# Changing a nanobody against a metal-dependent transcriptional regulator

The target is a metal-dependent transcriptional regulator from Lachnospiraceae.

Target sequence: MNITVSKENYLKAILHLKTKNGHVRAVDVAVALGVKKPSVSIAFRKLASGNLIRVHENHEVDLTENGYAIASKINDSYVTFKQFLCSIGVPEEVAEHDACRIEHYLSPESIKGIRGIMTRTAE

Starting nanobody, numbered sequentially along the chain: QVQLVESGGGLVQPGGSLRLSCAASGSISSFLEVGWYRQAPGEQRESVASMFRDGYTRYADSVKGRFTISRDNAKNTVALQMNSLKPEDTAVYYCHAILSEDGYVRHYWGQGTQVTVSS

Co-folded model of the target and the binder:
């Protein structure tokens, strides 16, 4: 299945909310992403059809292993790029905003390179 | 079902060190992710350090260079070595694990261990 930036944002939000609260429902995701609940319902159907999440009878949502892999990779890109920006003097709020926007487009090779710079510079 | 039990918390002076340990009932080599979170009173729980199945580690900016996560597959434990402790490191520290069960991902938490950094 082809994945979009919007779908990646949903998967990342589900991972975060599951970690934070222990459970995830459509309303929690709607609040976290600033979108309307019907939009979340549509996204959940697409994600479930792609075997990226499971929506249970009690309306709670869990990631599949495939959904976790995508969410985890996106979160890793976010954290790495935010830390890089902060290390070069970017204010934290700006770094968070930019990292959220860029996280979807960073290749594994680019992330590896960024980490390499951060390790050498921090010494 | 996985159970996680933390140990090693306590009271320490600023600049001191502590080593937290997390004993797991399941094989830690099969976890997708394992790590440590902390929560101070009135604050949200935050990630401190994570280790992934492939051995990659990630740290919060606030602890980078001072904390080290490690695992011991023979002892089935995950450790957090905390050096150069500061009062702002005071929190309850939780062991956290993620693994795949029955086609989807499950999260497991320990009960937490208190770390207090104070003069």
């Amino acid at each position: 299945m082809n994945i979009t930036v919007s779908k990646e944002n949903y998967l990342k939000a589900i991972l975060h909310l599951k970690t934070k609260n222990g459970h995830v429902r459509a309303v929690d995701v709607a609040v976290a992403l600033g979108v309307k609940k019907p939009s979340v319902s549509i996204a959940f159907r697409k994600l479930a059809s792609g075997n990226l999440i499971r929506v249970h009878e009690n309306h709670e949502v869990d990631l599949t292993e495939n959904g976790y892999a995508i969410a985890s990779k996106i979160n890793d890109s976010y954290v790495t790029f935010k830390q890089f920006l902060c290390s070069i003097g970017v204010p934290e709020e700006v770094a968070e905003h930019d990292a959220c926007r860029i996280e979807h487009y960073l290749s594994p090779e680019s992330i590896k390179g960024i980490r390499g710079i951060m390790t050498r510079t921090a010494e | 079902q996985v159970q996680l039990v933390e140990s090693g918390g306590g009271l320490v002076q600023p600049g001191g060190s502590l080593r937290l340990s997390c004993a797991a009932s399941g094989s830690i080599s099969s976890f997708l992710e394992v790590g440590w979170y902390r929560q101070a009173p009135g604050e949200q729980r935050e990630s401190v350090a994570s280790m992934f199945r492939d051995g990659y580690t990630r740290y919060a900016d606030s602890v980078k260079g001072r904390f080290t996560i490690s695992r011991d597959n023979a002892k089935n434990t995950v450790a957090l070595q905390m050096n150069s402790l500061k009062p702002e490191d005071t929190a309850v520290y939780y062991c956290h694990a993620i693994l795949s069960e029955d086609g989807y991902v499950r999260h497991y938490w320990g009960q937490g261990t208190q770390v207090t950094v104070s003069s």

All structures and binding changes here are computed predictions, not measurements.

## CDR1, CDR2 and their CDR3 neighbours

What would you expect F52H+R58Q to do to the strength of binding?

Result: It is predicted to strengthen it. Binder Phe52 only grazes target Tyr68 and Ser72, whereas His52 hydrogen-bonds to target Asp76. Binder Gln58 gives up the arginine's salt bridge to Asp76 but still rests on target Val79. The new bond may offset that loss, though neither change is tested alone. This mutant becomes the best design so far.

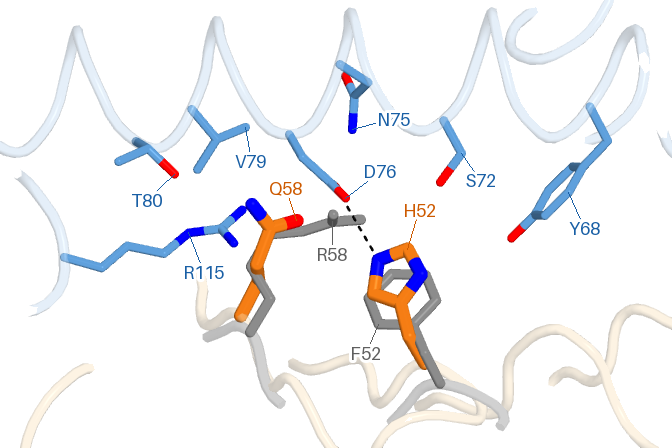
F52H+R58Q near target Tyr68, Asp76 and Val79, with old side chains gray, new ones orange and target residues blue. Each close-up shows one of several predicted models, with close polar atoms joined by dashes; a bond that most other predictions lack is treated as absent in the text.

Does L32K+V105Y weaken or strengthen binding?

Result: It greatly weakens predicted binding. Binder Leu32 lies against target Glu65 and Tyr68, while binder Val105 touches Tyr68 and pairs its backbone with target Leu63. The mutant cannot be placed reliably; a charge and a bulky ring may fit this patch poorly.

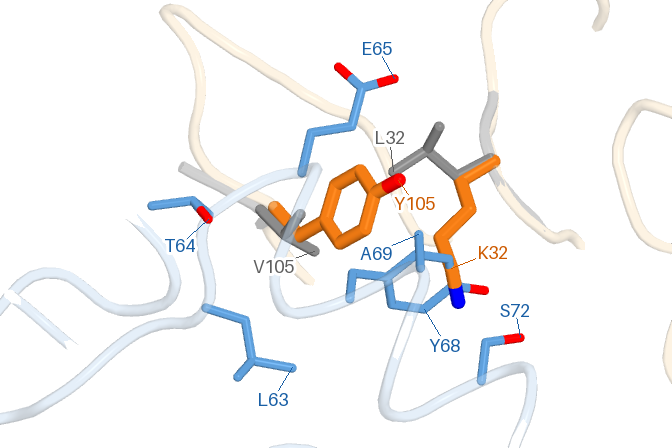
L32K+V105Y laid onto the earlier pose, near target Leu63, Glu65 and Tyr68.

What does L32Q+Y56L do to affinity?

Result: It sharply lowers computed affinity, leaving no dependable binding geometry. Glutamine makes the binder's Leu32 site polar, and leucine cannot reproduce the hydrogen bond from binder Tyr56 to target Arg115. Either could be responsible.

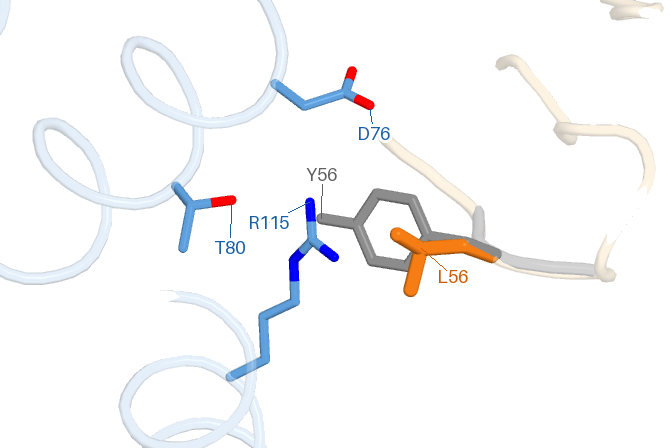
Y56L laid onto the earlier pose, near target Asp76 and Arg115.

What verdict would you give H107Q?

Result: Neutral; modelled binding is about flat. Binder Gln107 keeps the histidine's contact with target Lys18 and Thr19 and adds a hydrogen bond to Thr19. That bond brings no evident gain, so His107 stays.

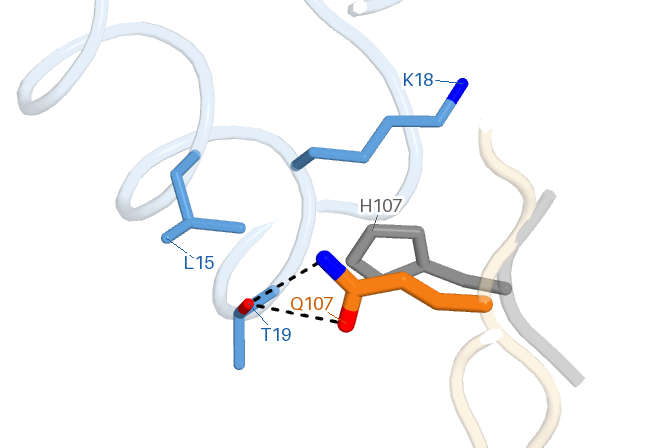
H107Q beside target Lys18 and Thr19.

How would you expect L32Y+Y104H to affect binding?

Result: It is predicted to weaken it greatly. Binder Tyr32 still touches target Tyr68 but loses Glu65. Binder His104 hydrogen-bonds to target Arg54, giving up the tyrosine's packing against target His56 and Asp62. Elsewhere, binder Ser100 gains a hydrogen bond to target Glu65, while binder His52 and Lys64 lose theirs to target Asp76 and Gln83. The disturbance thus reaches beyond the changed residues.

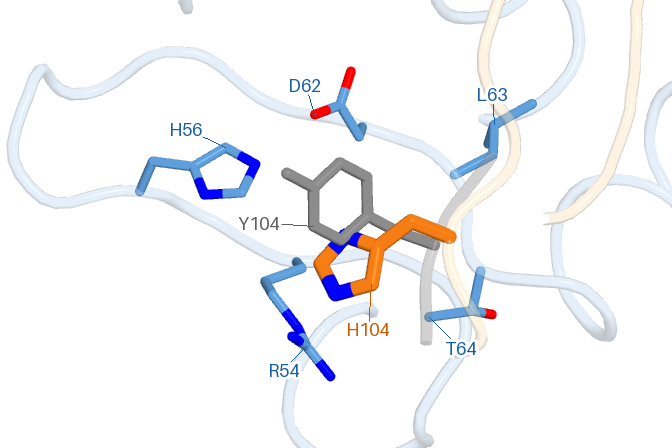
Y104H beside target Arg54, His56 and Asp62.

Does H52F+Y56R strengthen or weaken binding?

Result: It severely weakens modelled binding, and the mutant's placement is uncertain. The changes replace the binder's hydrogen-bonding partners for target Asp76 and Arg115. Since the starting design accommodates Phe52, repulsion between binder Arg56 and target Arg115 is a plausible, unproven cause.

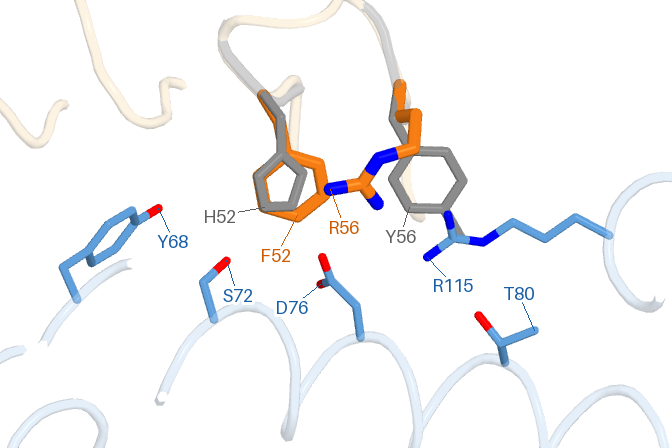
H52F+Y56R laid onto the earlier pose, near target Asp76 and Arg115.

## Along CDR3

What does S100V do to affinity?

Result: It lowers predicted affinity steeply. In the best design so far, binder Ser100 only brushes target Glu65; Val100 instead skims target Thr19 as the nanobody shifts. Binder His52 and Lys64 lose their hydrogen bonds, and binder Tyr104 leaves target His56. Even a residue with little contact can apparently help set the binding orientation.

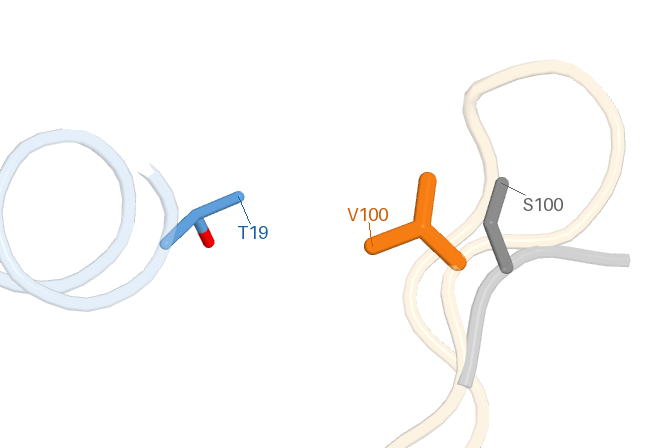
S100V near target Thr19, with the old binder laid onto the new pose.

What is your verdict on D102F?

Result: Very unfavourable; computed binding falls, and no trustworthy arrangement emerges. Binder Asp102 bonds to target Arg54 through its backbone, so that contact alone does not explain the loss. Aspartate may support the loop's shape.

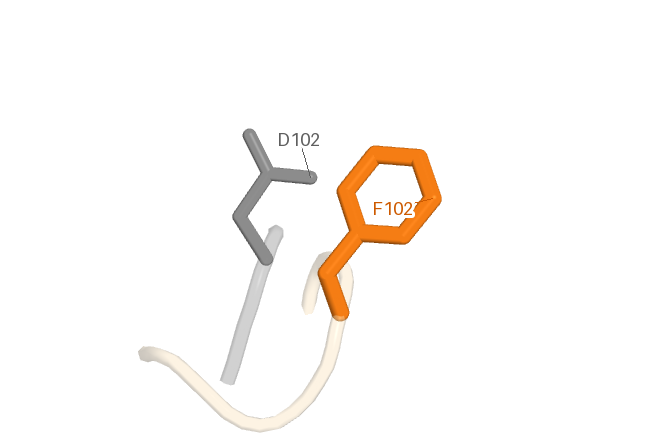
D102F, with no target residue close enough to be drawn.

What would you expect from G103E+H107D?

Result: Much weaker predicted binding. Binder Gly103 lightly touches target Arg54 and Thr64, and binder His107 rests against target Lys18 and Thr19. The mutant has no convincing placement. Losing glycine's flexibility or burying a new negative charge might be to blame.

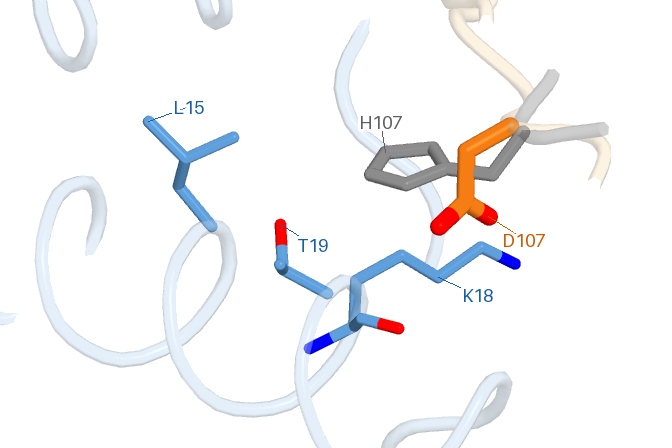
H107D beside target Lys18 and Thr19.

Does Y104F weaken or strengthen binding?

Result: Neither; predicted binding is roughly steady. Binder Phe104 retains contact with target His56 and Asp62 and also reaches Arg54, suggesting that the tyrosine hydroxyl is dispensable. The best design so far keeps Tyr104.

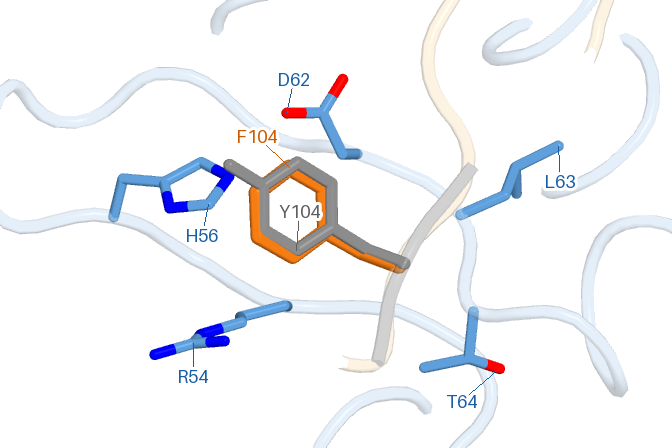
Y104F beside target Arg54, His56 and Asp62.

What does H52F+Y104I do to affinity?

Result: It raises computed affinity. Binder Ile104 sits against target Arg54 and Asp62, leaving target His56. The restored binder Phe52 grazes target Tyr68 and Ser72 and cannot hydrogen-bond to target Asp76, but binder Gln58 now does. That handover may make His52 unnecessary, although the two changes cannot be credited separately. Both carry forward.

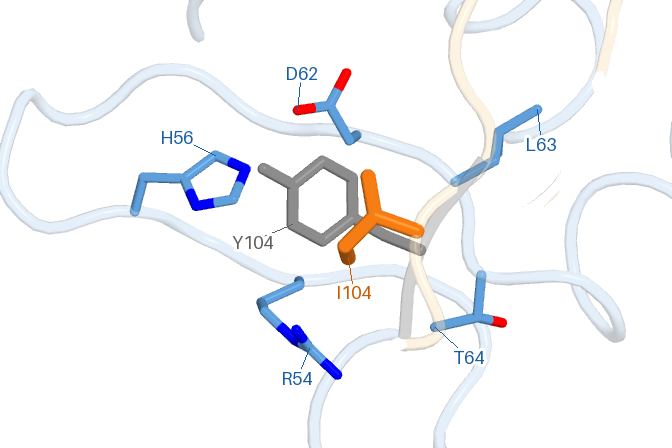
Y104I beside target Arg54, His56 and Asp62.

## Around target Asp76 and across to CDR3

What verdict would you give Y56F+Q58E?

Result: Strongly unfavourable; modelled binding drops, with no reliable complex. Phenylalanine lacks the hydroxyl of binder Tyr56, which hydrogen-bonds to target Arg115. Glutamate turns binder Gln58, a hydrogen-bond donor to target Asp76, into a negative charge that probably repels it.

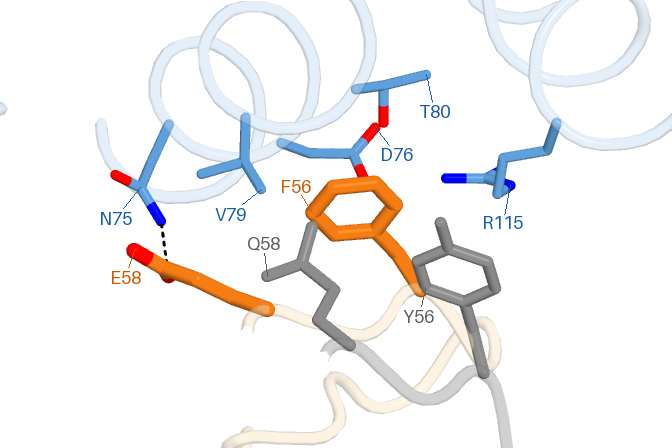
Y56F+Q58E near target Asp76, Val79 and Arg115.

What would you expect Q58L+I104Y to do to binding?

Result: It is predicted to weaken it greatly, leaving the nanobody's position unresolved. Leucine cannot keep binder Gln58's hydrogen bond to target Asp76, and tyrosine replaces binder Ile104 beside target Arg54 and Asp62. Earlier designs accommodate Tyr104, so suspicion falls mainly on Leu58.

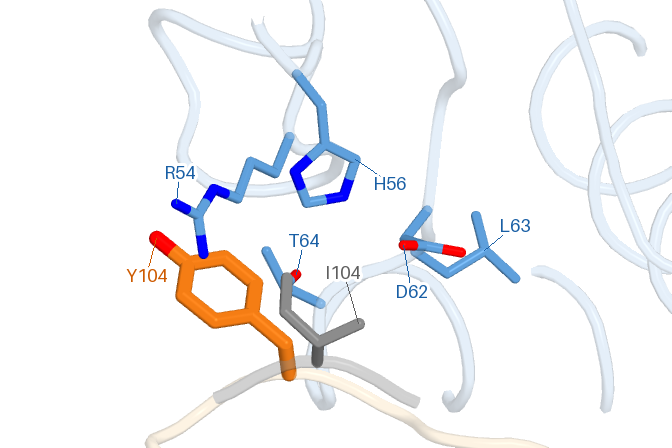
I104Y beside target Arg54, His56 and Asp62.

Does Y56H weaken or strengthen binding?

Result: It strengthens predicted binding. Binder His56 still lies against target Arg115, but its hydrogen bond goes to target Asp76 instead. Binder Asp61 loses a salt bridge to target Lys82. The shorter polar ring seems well placed to join binder Gln58 in engaging Asp76, and this mutant becomes the best design so far.

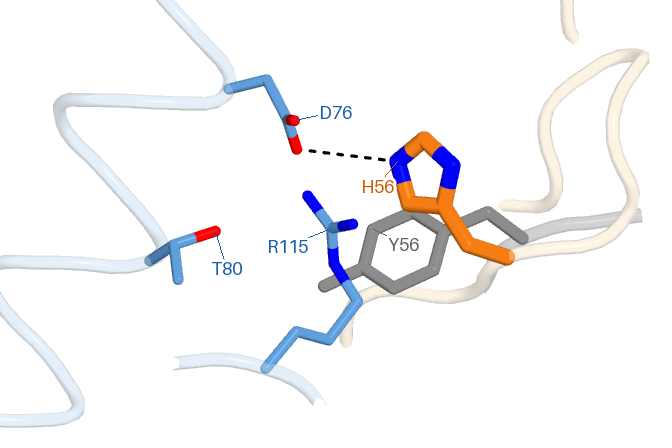
Y56H beside target Asp76, Thr80 and Arg115.

What does F52N do to affinity?

Result: It lowers modelled affinity. Binder Asn52 loses the ring's light touch on target Tyr68 and Ser72, and binder His56 loses its bond to target Asp76. A new salt bridge from binder Arg106 to target Asp62 apparently does not compensate. A ring at position 52 may help position CDR2.

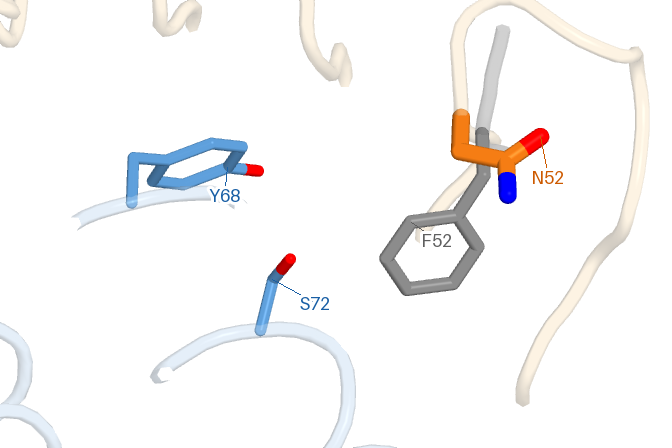
F52N near target Tyr68 and Ser72.

What is your verdict on F52I+H107S?

Result: Very unfavourable; computed binding goes far down. Neither new side chain holds a lasting contact, whereas the old ones reach target Tyr68 and Ser72, and Lys18 and Thr19, respectively. Binder His56 again loses its bond to target Asp76, and binder Arg106 approaches the similarly charged target Lys18. Lost packing and repulsion may both contribute.

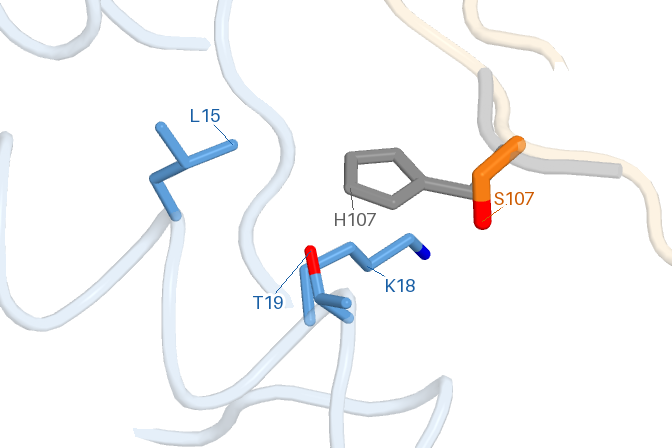
H107S near target Lys18 and Thr19.

## The whole interface

The best design overall carries Y56H+R58Q+Y104I and is predicted to bind far better than the start.

Final sequence: QVQLVESGGGLVQPGGSLRLSCAASGSISSFLEVGWYRQAPGEQRESVASMFRDGHTQYADSVKGRFTISRDNAKNTVALQMNSLKPEDTAVYYCHAILSEDGIVRHYWGQGTQVTVSS

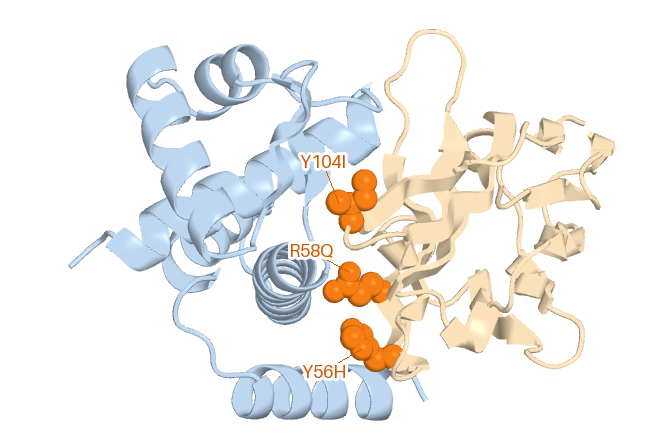
The final complex, with the target pale blue, the binder pale orange and side chains that differ from the start as orange spheres.

What does this target want from a binder?

The predictions favour hydrogen-bond donors around target Asp76: a polar ring at binder position 56, with histidine the best tried, and glutamine at 58. They also favour hydrophobic packing around target Tyr68, supplied by binder Leu32, Ile98 and Val105, with Val105 pairing its backbone to target Leu63. Binder position 104 accepts a largely nonpolar side chain, aromatic or not, near target Arg54 and Asp62. Position 107 takes histidine or glutamine against target Lys18 and Thr19.

Other binder contacts persist untested: Glu33 with target Tyr68, Tyr37 and Trp109 with target Thr19, and Tyr59, Asp61 and Lys64 with target Gln83.

The predictions also favour keeping a ring at binder position 52, along with Ser100 and Asp102, despite their modest side-chain contact. With less certainty, because these changes come in pairs, they argue against replacing binder Leu32, Gly103 or Val105, removing the donors at 56 and 58, shortening the side chain at 107, or placing like charges beside target Asp76 or Arg115.